Biochemist: The target is isoform 2 of protein FAM185A, from Murinae: MFGRLPPCASRVRAGALVGALGARTCGSSGAQRQGSAPDDSGAGLARGALREWTLQVSPFGRLRARLPCHLAVRPLDPLAHPDGDRVQVAVCGVEHVARGLDSLQVKYDADRQEMAILSDDIDPQASVEVNAPVKFDLSIESSGSGSVKVQNIECDSCKIDTEQGTSILQSVKSQKLHVQTKGGDVICCGTVYGNIDIHASDKSVRLKCS

The starting minibinder has 74 residues: SKEKEEKLKIILERFEHNKNFFGDKYKGKEEKEAYEILERPFYNIVKDNPELFELFSEEEKEALKEYYISLILQ

Backbone model:
Amino acid sequence: MFGRLPPCASRVRAGALVGALGARTCGSSGAQRQGSAPDDSGAGLARGALREWTLQVSPFGRLRARLPCHLAVRPLDPLAHPDGDRVQVAVCGVEHVARGLDSLQVKYDADRQEMAILSDDIDPQASVEVNAPVKFDLSIESSGSGSVKVQNIECDSCKIDTEQGTSILQSVKSQKLHVQTKGGDVICCGTVYGNIDIHASDKSVRLKCS
Amino acid sequence: SKEKEEKLKIILERFEHNKNFFGDKYKGKEEKEAYEILERPFYNIVKDNPELFELFSEEEKEALKEYYISLILQ
Repeated sequence: MFGRLPPCASRVRAGALVGALGARTCGSSGAQRQGSAPDDSGAGLARGALREWTLQVSPFGRLRARLPCHLAVRPLDPLAHPDGDRVQVAVCGVEHVARGLDSLQVKYDADRQEMAILSDDIDPQASVEVNAPVKFDLSIESSGSGSVKVQNIECDSCKIDTEQGTSILQSVKSQKLHVQTKGGDVICCGTVYGNIDIHASDKSVRLKCS
Repeated sequence: SKEKEEKLKIILERFEHNKNFFGDKYKGKEEKEAYEILERPFYNIVKDNPELFELFSEEEKEALKEYYISLILQ
């Protein structure tokens, strides 16, 4: 007999409290805004994106990210950008937070073919969303509680370091795939290929690789 | 109270943002496995936002955790 039937439904009273307040969330925020209307007042700004960048890049390069918040990396839409030569960056966040946005550095070094996304101060509950060329190598460090999600990337090198956040890898093909975490989980979904090296310091890693 | 209701609204917005970030990755997972994975993301939200949770008892936080997990498992 497993005494662990934890579906916490036994705590319904507090669940009723949450339901009684009935939140109106901005969860499906976000018409697609190409960014930066000429008007900085943001009258047309989608609620899902606080800031946006589009930079022209080489289709072959690397992303270097160091953030204390959530990061999601997906391939650039090939129908919208058939030359595969853009990086799109959006900061999405909670409705009441603008802290640290000015500290966020989004820079492309063409000589090194390196896209850098760096901040020490952005709100940890913010999310940075990146559409990058599918062949970009990835070097990602997420501090604090920041989680990392990488989807549908095919590269030579993918390195992800987290502290307490979750690393999610969905359909990632890389010759070298290194994931390290001090206290988070690592979740692999779909097809994940490569020389895979995963290190966790305290907790079991949850892998569903094929 | 009005202050508590306003903070709860912000908390629920952060839960929804978290759900959007994680997407459908947990859909179809066993409930037991989901609870083991999602407790840490929940308590990270609490740790990163102490002002939002200061008016909530431990029982209320436990219910917020159960709601958070159920929201993501949908």

Where do they meet?

Structural biologist: All structures and outcomes here are computed predictions, with no experimental measurements behind them. The site consists mainly of target strands and their neighboring loops. On binder helix 1, Phe21 lies against the target's His70 to Ala72 and Ser147 to Lys149, while binder His17 hydrogen-bonds to target Gln125 and Ser127. The following binder loop passes over target Ile168, and helix 2 reaches target Ser145, Asp185, Ile187 and Arg206.

Biochemist: Call the best design so far the parent. What happens with serine in place of Phe22 and tryptophan in place of Glu66?

Structural biologist: That design scores far below the parent. Binder Phe22, on helix 1, rests against target Ile168, while Glu66, on helix 4, only grazes target Arg11. The variant cannot be placed reliably on the target. Losing a hydrophobic contact is a plausible cause, but the two mutations are not separated.

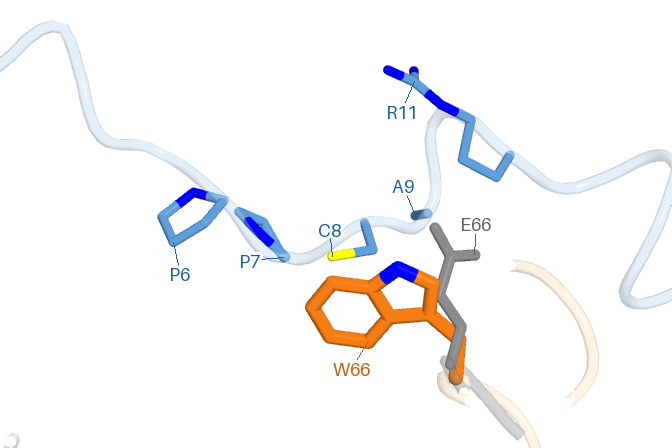
Tryptophan in place of Glu66, overlaid on the parent's pose, with the old side chain gray, the new one orange, and target residues including Pro6, Cys8 and Arg11 blue. Throughout, dashed lines are the polar contacts of just the one model drawn; a bond that most other predictions lack is treated as absent in the text.

Biochemist: What about leucine in place of Phe21 and valine in place of Glu31?

Structural biologist: It underperforms badly in silico, and its binding geometry is uncertain. Binder Glu31, on helix 2, has no lasting target contact, so suspicion falls on position 21. Leucine may not cover the strands as a flat aromatic ring does, though this pair cannot establish that.

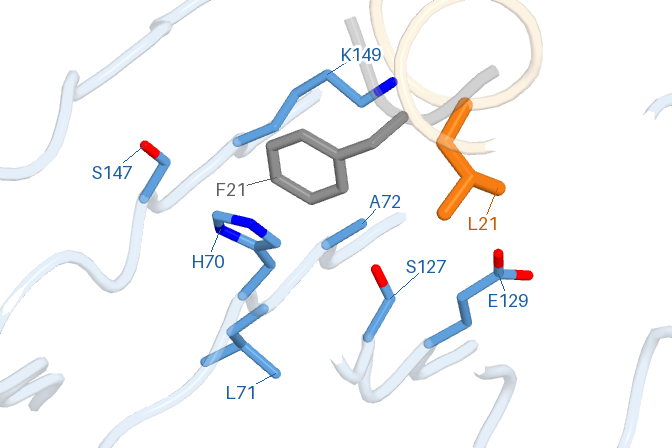
Leucine in place of Phe21, overlaid on the parent's pose, near target His70, Ala72 and Lys149.

Biochemist: And alanine in place of Lys25?

Structural biologist: This is expected to enhance affinity greatly, and it becomes the parent. Both side chains touch target Ile168 from the binder loop. A small, uncharged residue may suit that hydrophobic spot better than a long, charged one. Elsewhere, binder Lys29 is no longer close to the like charge of target Lys208, and binder His17 and Glu66 gain contacts with target Val94 and Ser10, respectively.

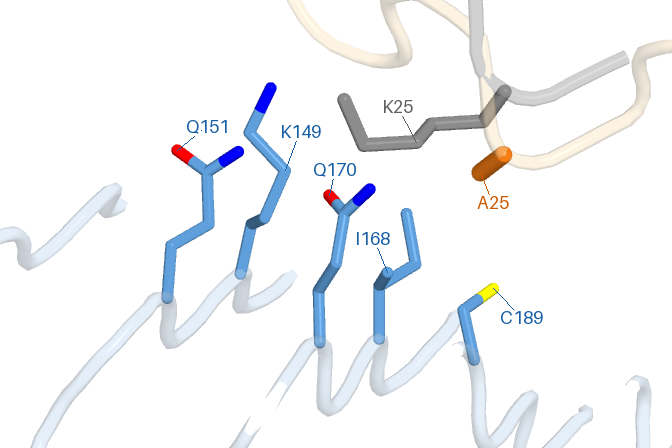
Alanine in place of Lys25, near target Lys149, Ile168 and Gln170.

Biochemist: How does aspartate in place of Glu16 fare?

Structural biologist: It scores level with the parent, which stays. Neither acid engages the target consistently from this helix 1 position, so shortening it seems to matter little.

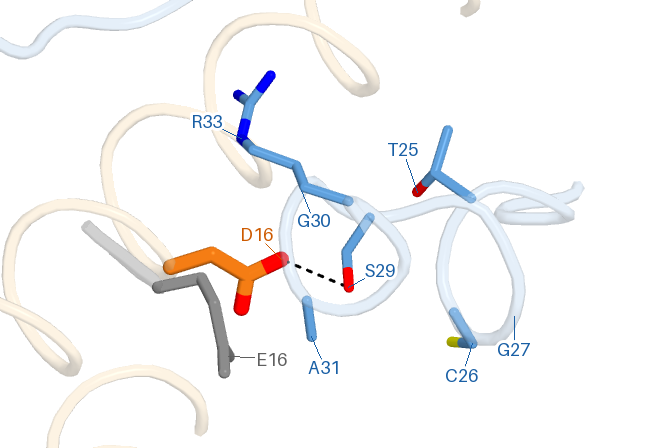
Aspartate in place of Glu16, near target Thr25, Cys26 and Arg33.

Biochemist: And methionine in place of Lys29?

Structural biologist: It is superior by the score and is carried forward. Neither residue holds a target contact from this loop position, so the benefit may be indirect. The backbone of binder Ala25 gains a hydrogen bond to target Lys208, and binder Ile37 settles against target Asp185 and Ile187, while binder Glu66 leaves target Ser10.

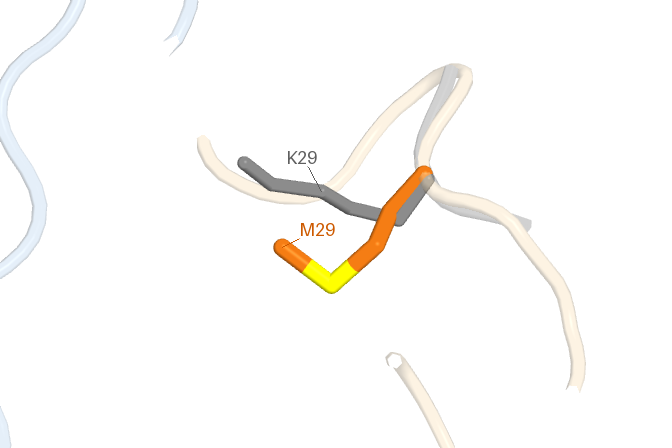
Methionine in place of Lys29, with the parent overlaid on the new pose and no target residue near enough to draw.

Biochemist: What does glutamate in place of Lys27 do?

Structural biologist: Predicted affinity is essentially unchanged, so the parent stays. The binder shifts, but this loop residue still hydrogen-bonds to target Lys208 through its backbone, which may explain why reversing the charge is tolerated.

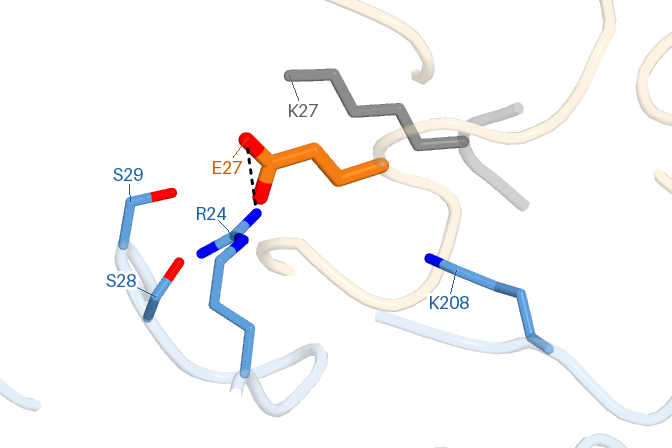
Glutamate in place of Lys27, near target Arg24 and Lys208.

Biochemist: And glutamine in place of Phe21?

Structural biologist: It is expected to reduce affinity sharply. The backbone hydrogen bond to target Lys149 survives, but the ring's broad packing is gone, and glutamine instead meets target Ser127 and hydrogen-bonds to Glu129. In the shifted pose, binder Phe22 takes over part of the vacated surface, and binder His17 loses its bond to the target's Gln125 backbone. A new polar contact apparently cannot replace the aromatic packing.

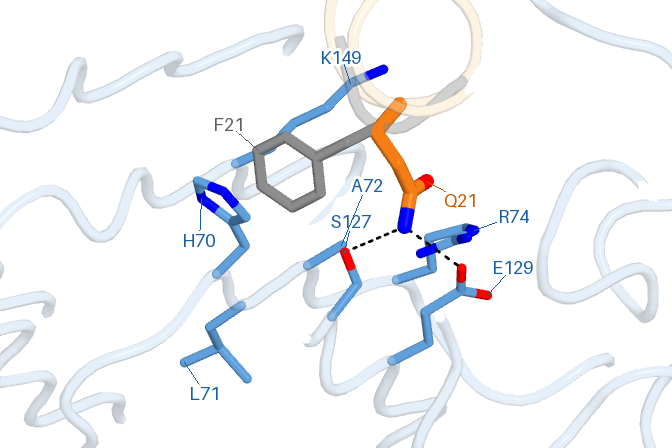
Glutamine in place of Phe21, near target His70, Ser127, Glu129 and Lys149.

Biochemist: What about phenylalanine in place of Tyr26?

Structural biologist: It performs about like the parent in silico and is not kept. The pose moves, yet either ring in this loop position leans on target Ile187, suggesting that the hydroxyl is dispensable.

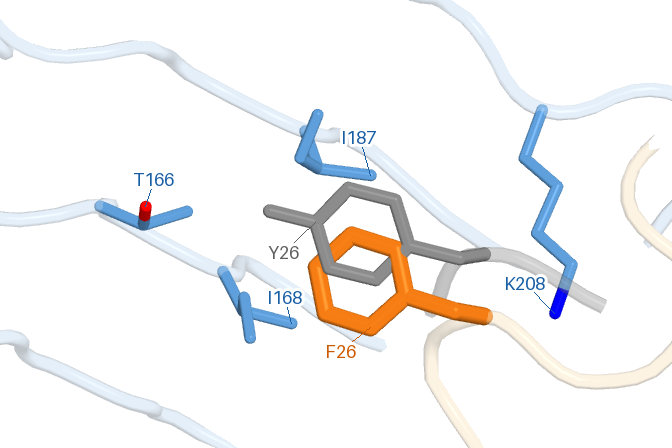
Phenylalanine in place of Tyr26, near target Ile168 and Ile187.

Biochemist: How about leucine in place of Arg14 with glutamate in place of Lys27?

Structural biologist: This design scores above the parent, and both mutations are carried forward. On helix 1, Arg14 touches target Val94 and Gln125, whereas leucine lies against Val94 and Val97, a good hydrophobic match. As the pose adjusts, binder Asn18 and Asp48 gain hydrogen bonds to target Gln125, binder His17 leaves target Val94, and Glu27 only brushes target Lys208. Since Glu27 alone makes little difference, leucine is the likelier source of the gain.

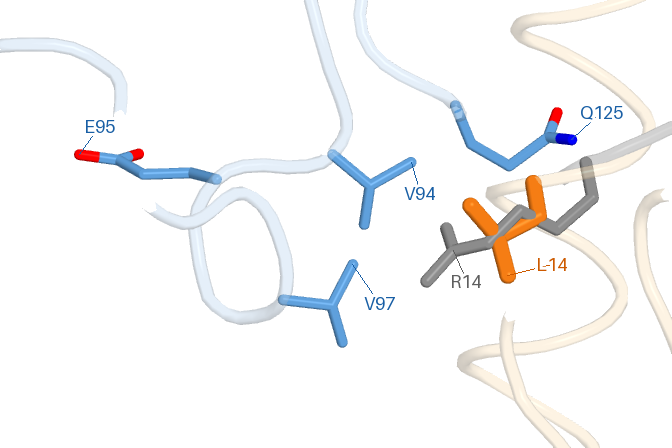
Leucine in place of Arg14, near target Val94, Val97 and Gln125.

Biochemist: And isoleucine in place of Leu14 with phenylalanine in place of Ile45?

Structural biologist: It is inferior by the score. Ile14 keeps target Val94 but trades Val97 for Gln125. Phe45, on helix 2, also presses against that glutamine, which Ile45 hardly reaches. The binder shifts and gains some contacts, but its Asn18 loses the bond to target Gln125 and its Phe21 loses target Val148. Crowding around the glutamine could be responsible, through either mutation.

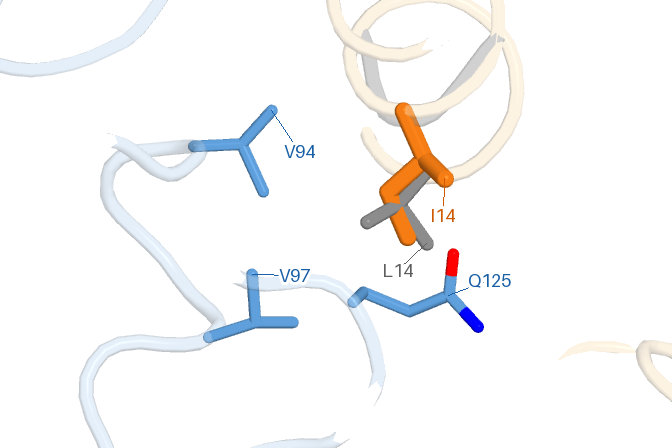
Isoleucine in place of Leu14, with the parent overlaid on the new pose, near target Val94, Val97 and Gln125.

Biochemist: What happens with histidine in place of Arg40?

Structural biologist: It roughly ties by the score, so arginine stays. From helix 2, Arg40 lies along target Gly183 and Gly184, hydrogen-bonds to the Gly183 backbone and forms a salt bridge with Asp185. Histidine, in a shifted pose, simply hydrogen-bonds to that aspartate, so the salt bridge appears optional.

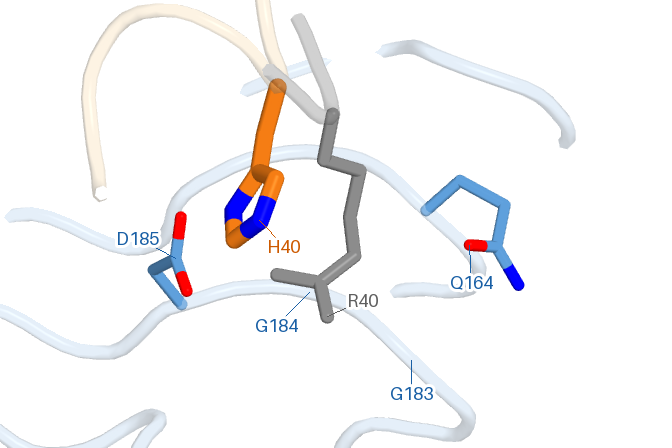
Histidine in place of Arg40, near target Gly183, Gly184 and Asp185.

Biochemist: And tyrosine in place of Ala25 with alanine in place of Tyr26?

Structural biologist: That underperforms the parent in silico. Tyr25 spans target Ile168 and Ile187, while Ala26 gives up the old ring's contact with Ile187. The pose shifts and polar partners change: binder Asp24 trades target Gln170 for Lys149, and binder Glu36 replaces Glu33 in pairing with target Arg206. Moving the ring along the loop seems to give a poorer fit.

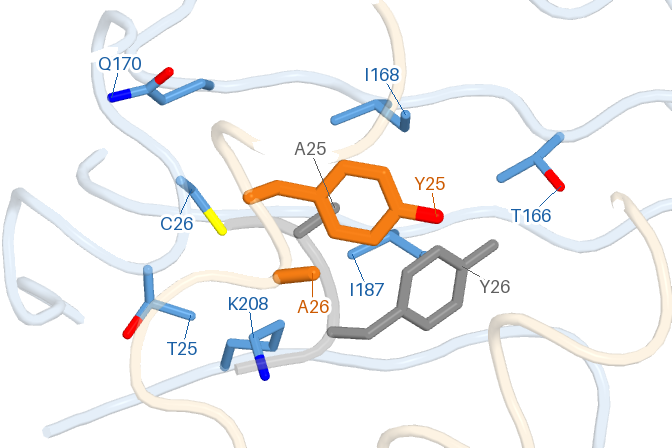
Tyrosine in place of Ala25 and alanine in place of Tyr26, near target Ile168, Gln170 and Ile187.

Biochemist: What about tyrosine in place of Ala25 alone?

Structural biologist: It also scores below the parent. Tyrosine keeps target Ile168, reaches Lys149 and Cys189, and hydrogen-bonds to Gln151 and Gln170. However, binder Phe22 loses target Ile168, and binder Asp24 loses its bond to target Gln170. The large ring may win its contacts at its neighbors' expense, consistent with alanine also scoring above lysine here.

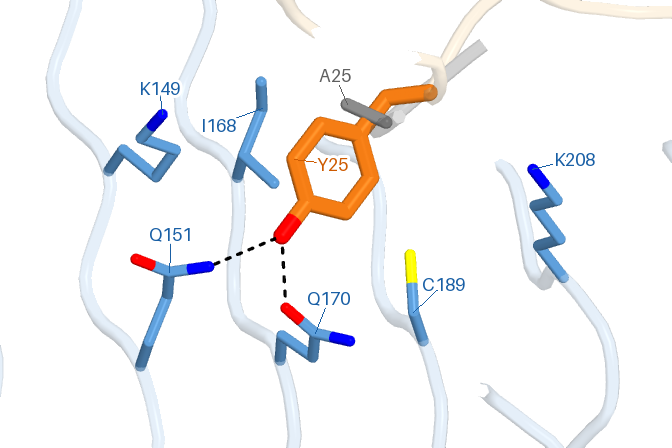
Tyrosine in place of Ala25, near target Lys149, Gln151, Ile168 and Gln170.

Biochemist: And threonine in place of Ile10 with serine in place of Gln74?

Structural biologist: Little change in affinity is expected, and neither is kept. Threonine on helix 1 touches target His96 as isoleucine does, and the binder's terminal residue has no stable partner either way.

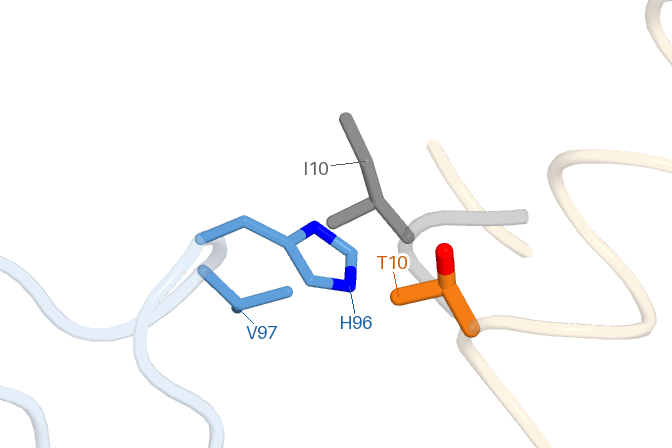
Threonine in place of Ile10, near target His96 and Val97.

Biochemist: How about lysine in place of Arg40 with tyrosine in place of Asn44?

Structural biologist: It scores on a par with the parent, which stays. On helix 2, Lys40 keeps the bond to the target's Gly183 backbone but swaps the Asp185 salt bridge for a hydrogen bond to Gln164. Tyr44 stays against target Ser145, drops asparagine's bond to the Gln164 backbone, and bonds to target Gln125 through its own backbone. With the shift, binder Phe21 stops packing against target Lys149, and binder Asp48 loses its bond to target Ser145. Gains and losses may cancel.

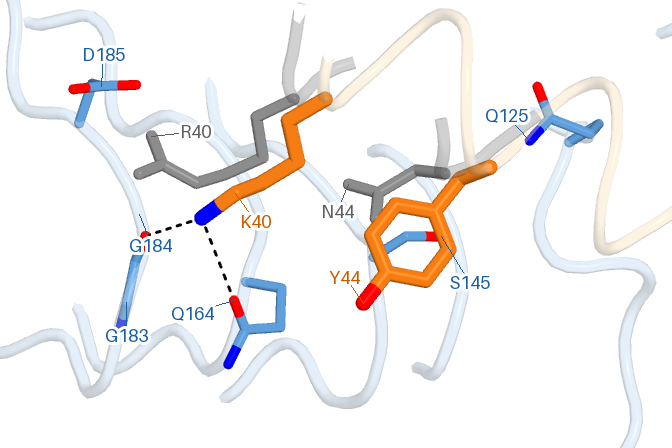
Lysine in place of Arg40 and tyrosine in place of Asn44, near target Ser145, Gln164 and Asp185.

Biochemist: Which design is best overall?

Structural biologist: The one with leucine in place of Arg14, alanine in place of Lys25, glutamate in place of Lys27 and methionine in place of Lys29. It scores far above the start, and its interface is predicted with confidence.

Its sequence is: SKEKEEKLKIILELFEHNKNFFGDAYEGMEEKEAYEILERPFYNIVKDNPELFELFSEEEKEALKEYYISLILQ

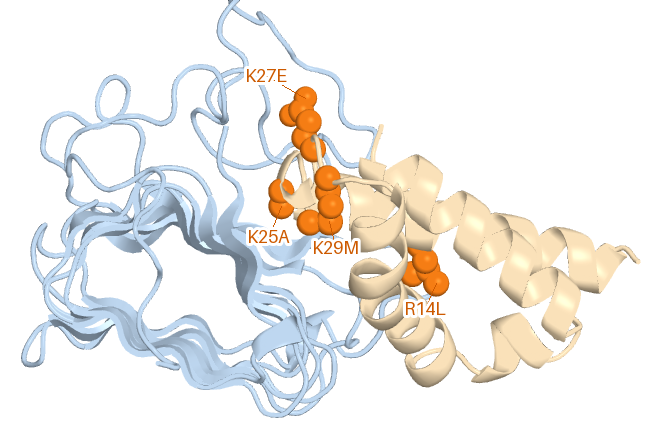
The whole final complex, with the target pale blue, the binder pale orange, and side chains that differ from the start as orange spheres.

Biochemist: So what does this target want from a binder?

Structural biologist: The predictions favor phenylalanine at binder position 21 across the target's strands, leucine at 14 against target Val94 and Val97, and a small residue, alanine, at 25 beside target Ile168. The best design also keeps rings at 22 and 26 against target Ile168 and Ile187, with either tyrosine or phenylalanine serving at 26. Methionine is preferred to lysine at 29, though no direct contact explains why.

Around that core, binder His17, Asn18, Asp24 and Asp48 supply modelled hydrogen bonds, while position 40 accepts arginine or histidine facing target Asp185. The predictions argue against replacing the ring at 21 or putting a long or bulky side chain at 25, even one that makes new contacts of its own.